# Designing a helical minibinder against a bacterial PQQ repeat protein

The site on this bacterial pyrrolo-quinoline quinone (PQQ) repeat domain-containing protein poses a mixed chemical problem. Its strands display nonpolar side chains, while neighboring loops add exposed backbone groups and negative charge. A binder must cover the first and accommodate the rest. All structures and binding outcomes here are computed, not measured.

Target sequence: MASTQMPWVAGDAVFVVDVSNRLMALGRNDGEVRWVAELPNAARWSGPVLAGNQVWVVSSAGLLVGVDARGGQISSKVDLDTDVFVTPVVAGGRMYILSDDADLIALN

Starting binder sequence: DKLSKEELEEYKERLKKFLERLKKLLKKSGKSDRYDKKLNKIEDIMERLFKKGTKGGARKAYQYFQIYMAIVIEALAQ

The predicted pose of the binder on its target:
Amino acid sequence: MASTQMPWVAGDAVFVVDVSNRLMALGRNDGEVRWVAELPNAARWSGPVLAGNQVWVVSSAGLLVGVDARGGQISSKVDLDTDVFVTPVVAGGRMYILSDDADLIALN
Amino acid sequence: DKLSKEELEEYKERLKKFLERLKKLLKKSGKSDRYDKKLNKIEDIMERLFKKGTKGGARKAYQYFQIYMAIVIEALAQ
């Protein structure tokens, strides 16, 4: 598995996005693949971050995708209409995304 | 493994823009004094990593930027 993004550890699972447009959930203790979500084709994915029941990733072109953390189903797609180069941050019940233009986008 | 001068400058300019925005937001919130020491240390680490002139150094500098951003966002969300 080739990944330039940091994994996210949550409970008994680890979430990783790789260079092949795949978001994977692995068992924390055994490393076994629990599910794989095929993401839309993009030059780069940033993330993952966990918010609520979903794992979120954002493409370099600003496509924000939410994936159900238990089953790996894509449940949300949001076009931010801006380039994104950094990983979202979750704080105070909100998700924050810094666009490549250095605009801070707050999502509820 | 070495970055071209153009690639290195592109990464530096992008991060400079990001840092300036985050510092401005933190100062406007009135919280910058509480975090200046920690944030300056992170920025110094990023600068040293860029001086390596390698893709690995740049990648690690961006990882430290992620920490910087998280600290600022956490502070703003209080």

The 78-residue binder meets the target through helices 1 and 3. Each mutant is built on and compared with the template, the best design up to that point. All mutations are in the binder.

## F18->L

Making F18->L would probably improve binding. Leucine keeps this helix 1 position against target V86, L98, D100 and A102. Binder L15, L22 and A77 gain contact with target F85, L98 and Y96, respectively, while binder F65 leaves L98. The smaller nonpolar side chain may let the helices settle more closely. This mutant becomes the template.

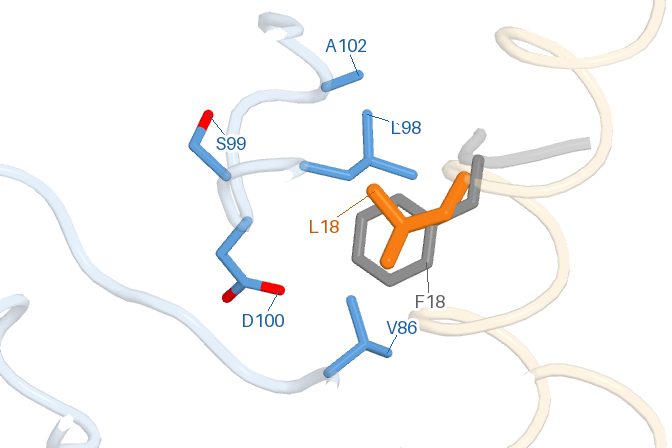
F18->L beside target V86, L98, D100 and A102, with the old side chain gray, the new one orange and target residues blue. Only one of the repeated predictions is pictured each time, with dashes for its possible hydrogen bonds; some don't hold up in repeat predictions, and the text doesn't count them.

## M69->F and A77->T

Our model estimates that M69->F with A77->T boosts binding. In helix 3, F69 keeps methionine's contacts with target V89 and L98, gives up V86 and reaches Y96 and L104. T77 retains target Y96 but loses A91, and binder K17 gains a salt bridge to target D100. A broad ring plausibly suits the nonpolar strands, although neither mutation is tested alone. Both are carried forward.

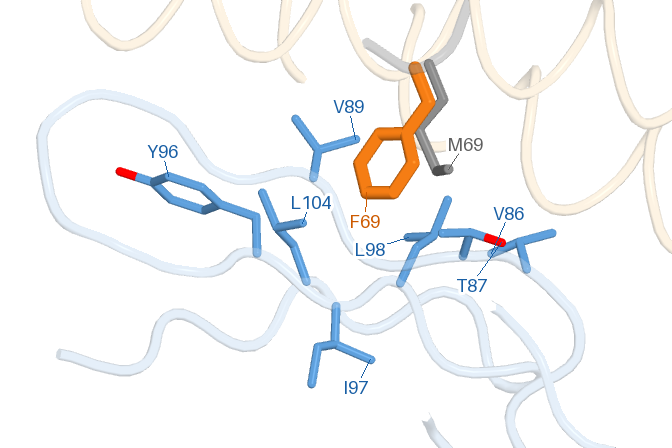
M69->F among target V86, V89, Y96, L98 and L104.

## E13->K and L26->A

The predicted interaction suffers with E13->K and L26->A. Neither helix 1 position touches the target steadily, before or after. Binder K17 loses its salt bridge to target D100, which suggests an indirect shift at the interface. The template stays.

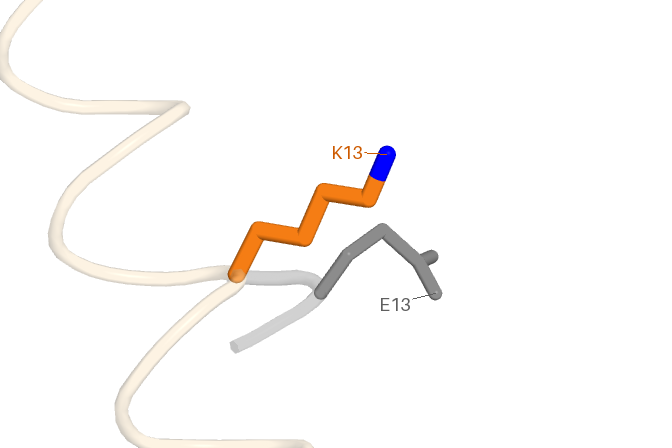
E13->K, with no target residue near enough to draw.

## R21->S and I73->R

With R21->S and I73->R, binding would probably be severely compromised, and the model cannot place the binder reliably. In the template, R21 hydrogen-bonds to the backbone of target A102, while I73 rests on target V89, Y96 and L104. Serine may be too short for the first role, and arginine brings charge to a nonpolar patch. Either could be responsible, and both are dropped.

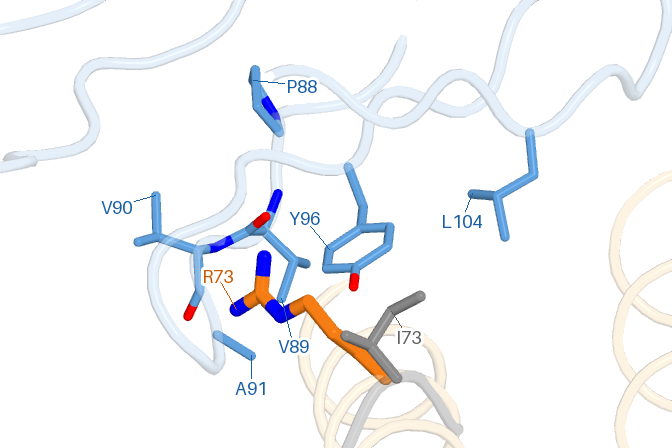
I73->R, overlaid on the template's pose, near target V89, A91, Y96 and L104.

## T77->S

Our model estimates that T77->S diminishes binding. Threonine sits against target Y96, whereas serine only grazes Y96 and A91. The missing methyl group probably supplies useful nonpolar contact at this end of helix 3. The bridge from binder K17 to target D100 also disappears. T77 stays.

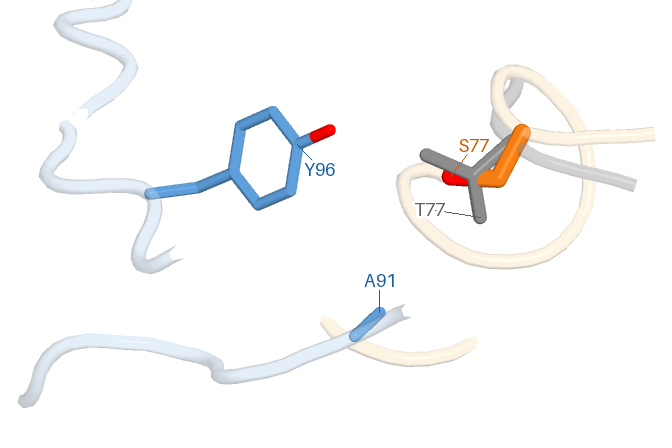
T77->S beside target A91 and Y96.

## L19->S, K41->E and A70->N

The predicted interaction benefits from L19->S, K41->E and A70->N together. Positions 19 and 41 have no steady target contact in either form, and N70 only brushes target V89, against which alanine rested. No new contact explains the gain, and no single mutation can be credited. All three enter the template.

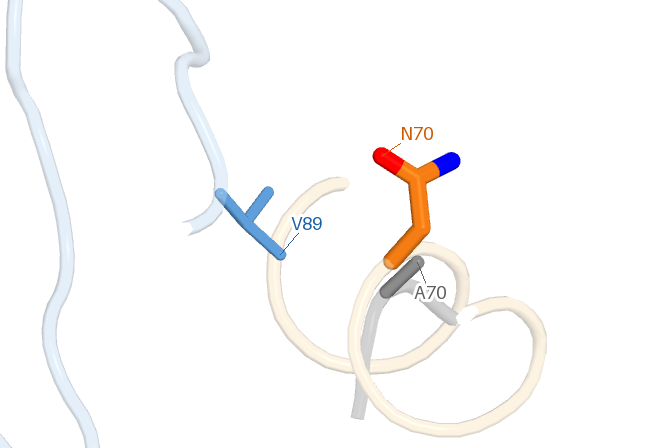
A70->N beside target V89.

## K12->R, K52->Q and E74->N

Introducing K12->R, K52->Q and E74->N would probably compromise binding. Positions 12 and 52 make no steady target contact, and position 74 skims target A91 with either side chain. Binder K17 loses its bridge to target D100 and binder L18 leaves target V86, so the cost may be indirect. The template is unchanged.

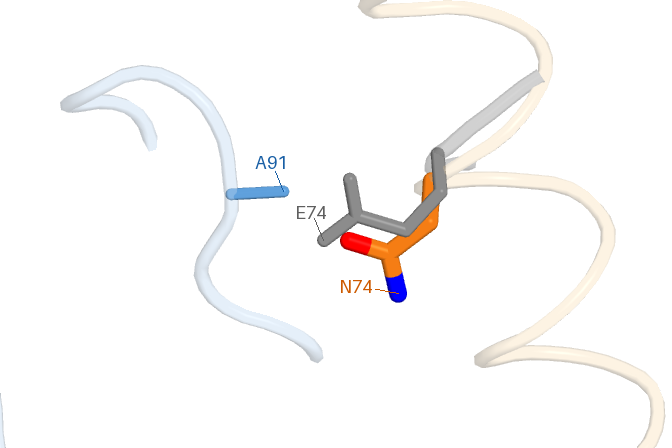
E74->N near target A91.

## I45->K

Our model estimates that I45->K leaves binding about the same. Neither side chain at this helix 2 position engages the target steadily, which may explain why the added charge is tolerated. The template keeps I45.

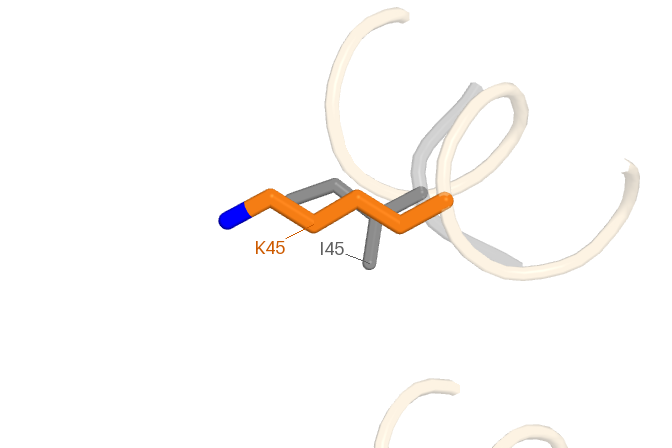
I45->K, with no target residue within drawing range.

## L49->G

The predicted interaction is essentially unaffected by L49->G. This helix 2 position also lacks steady target contact. Glycine usually destabilizes helices, and binder R14 now lies near the like-charged target R44, but neither shows in the outcome. L49 stays.

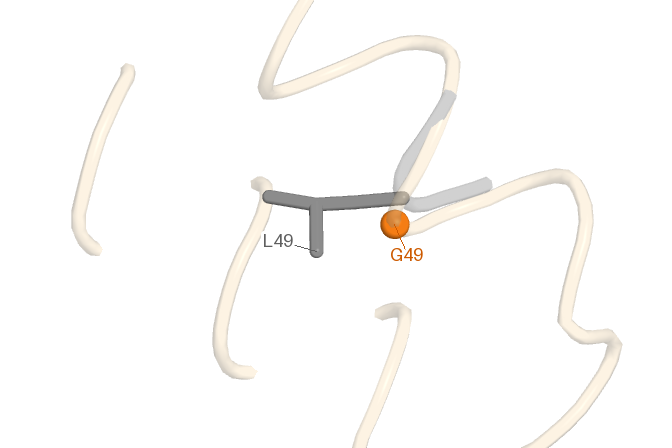
L49->G, with no target residue close enough to show.

## Q63->H

If Q63->H were made, binding would probably change little. Both side chains lie against target M6, suggesting that this helix 3 contact accepts either polar residue. Q63 is retained.

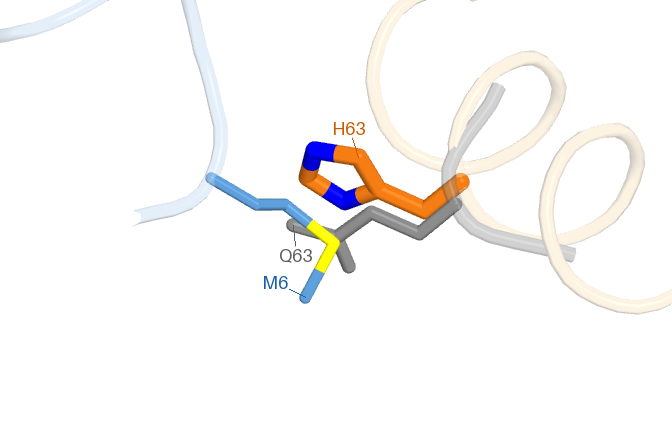
Q63->H beside target M6.

## L18->A, K55->R and F65->Y

Our model estimates that L18->A, K55->R and F65->Y together diminish binding sharply. Leucine covers target V86, L98 and A102, but alanine only just reaches the latter two. Y65 keeps phenylalanine's contacts with target V86 and L98, and position 55 has no steady contact. Binder K17 loses its hydrogen bond and salt bridge to target D100. A gap at position 18 is a likely cause, though it is not isolated. The mutant is discarded.

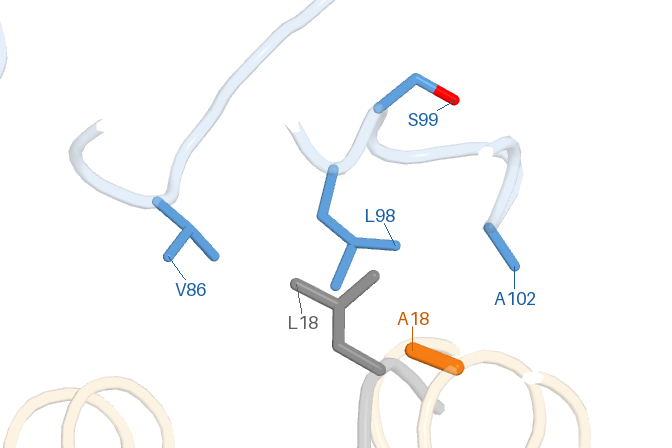
L18->A facing target V86, L98 and A102.

## R21->K and Y68->F

The predicted interaction suffers with R21->K and Y68->F. Lysine preserves arginine's contact and backbone hydrogen bond with target A102, and neither residue at 68 touches the target steadily. Binder L18 slips off target V86, but the mutated residues' own contacts do not explain the decline. The template stands.

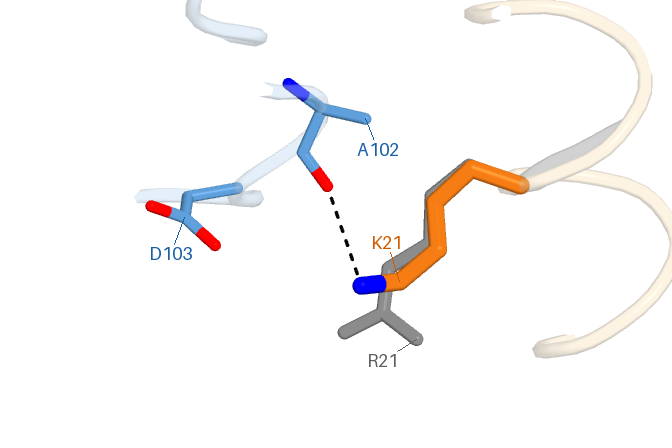
R21->K near target A102 and D103.

## R21->K and G56->R

With R21->K and G56->R, binding would probably be about the same. K21 still rests on target A102, here without the hydrogen bond, and position 56 makes no steady contact. Lysine thus appears tolerable at 21, which points tentatively to Y68->F in the previous mutant. Neither mutation is adopted.

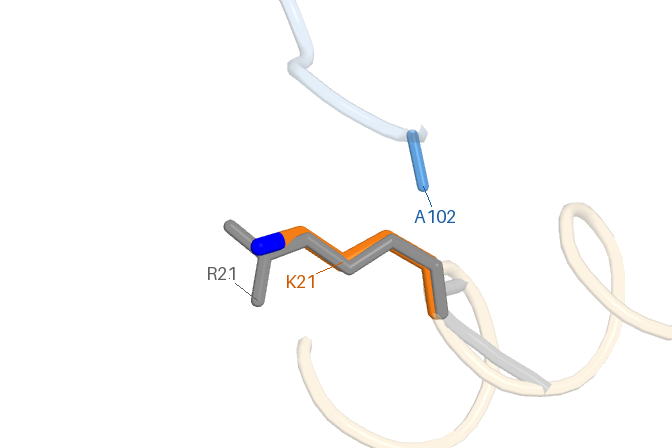
R21->K beside target A102.

## Y11->L

Our model estimates that Y11->L diminishes binding. Neither side chain holds a steady target contact here, yet binder L18 and Y62 both leave target V86, and binder K17 loses its bridge to target D100. The tyrosine may help position helix 1, and it is kept.

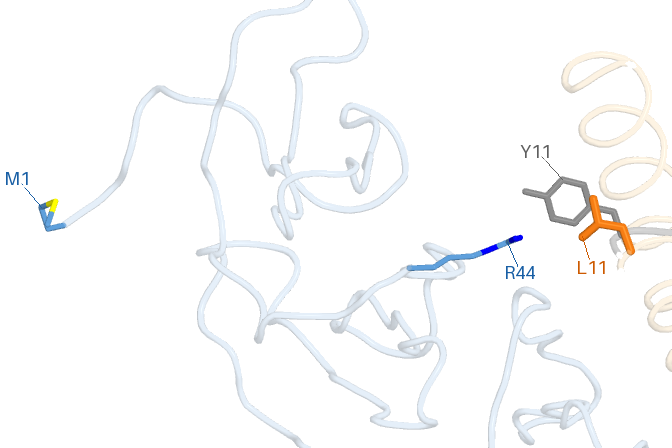
Y11->L near target M1 and R44.

## R59->L and Q66->M

The predicted interaction suffers greatly with R59->L and Q66->M. L59 gains a contact with target T4 that arginine lacks. M66 still lies against target T87, but cannot reproduce glutamine's hydrogen bond to its backbone. An unpartnered backbone group is a plausible cost, though R59->L may contribute and binder K17 also loses its bridge to target D100. The template stays.

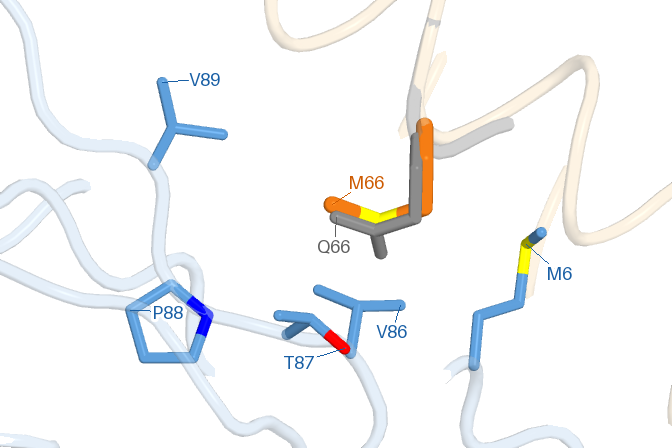
Q66->M near target M6, V86, T87 and V89.

## R21->K and F69->N

Making R21->K and F69->N would probably compromise binding severely. F69 covers target V89, L98 and L104, whereas the small, polar asparagine makes only glancing contacts. K21 stays on target A102 but trades the hydrogen bond for a salt bridge to target D101, and binder K17 loses its bonds to target D100. Because R21->K is tolerated alongside G56->R, losing the ring is the likelier cause. The mutant is not kept.

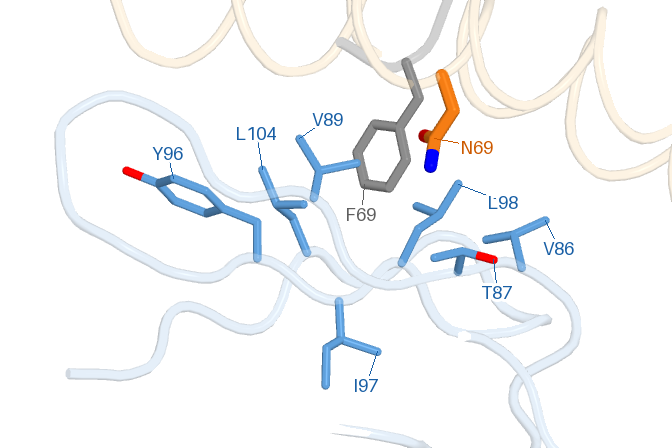
F69->N among target V86, T87, V89, L98 and L104.

## The best design

The best design carries F18->L, L19->S, K41->E, M69->F, A70->N and A77->T. It is predicted to bind far better than the starting binder, with a confidently modelled interface.

Final binder sequence: DKLSKEELEEYKERLKKLSERLKKLLKKSGKSDRYDKKLNEIEDIMERLFKKGTKGGARKAYQYFQIYFNIVIEALTQ

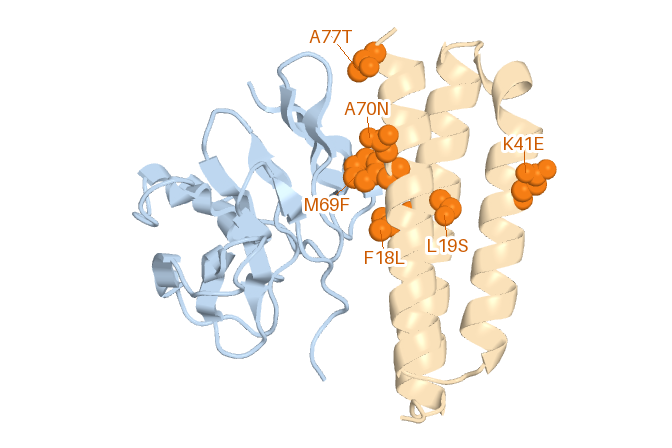
The final complex, with the target pale blue, the binder pale orange and side chains that differ from the start as orange spheres.

## What this target wants from a binder

The predictions favor substantial nonpolar side chains over target V86, V89, L98 and L104, supplied by binder L18, L22, L25, F65, F69 and I73. At binder position 18, leucine is preferred to phenylalanine. The best design has an aromatic ring at 69, and at 77 threonine suits target Y96 better than serine does.

Around this core, the predictions favor polar partners for the target's loops: Q66 for the T87 backbone, a long basic residue at 21 for A102, and R14 and K17 for D100. The K17 salt bridge is absent from most mutants predicted to bind less well, although K17 itself is never mutated. Binder positions 45, 49 and 63 tolerate the substitutions tried.

The predictions argue against alanine at 18, small or charged polar residues at 69 and 73, and loss of the hydrogen-bonding amide at 66, though each of these comes from a combined mutant. They also favor keeping Y11, which appears to matter even without a steady target contact.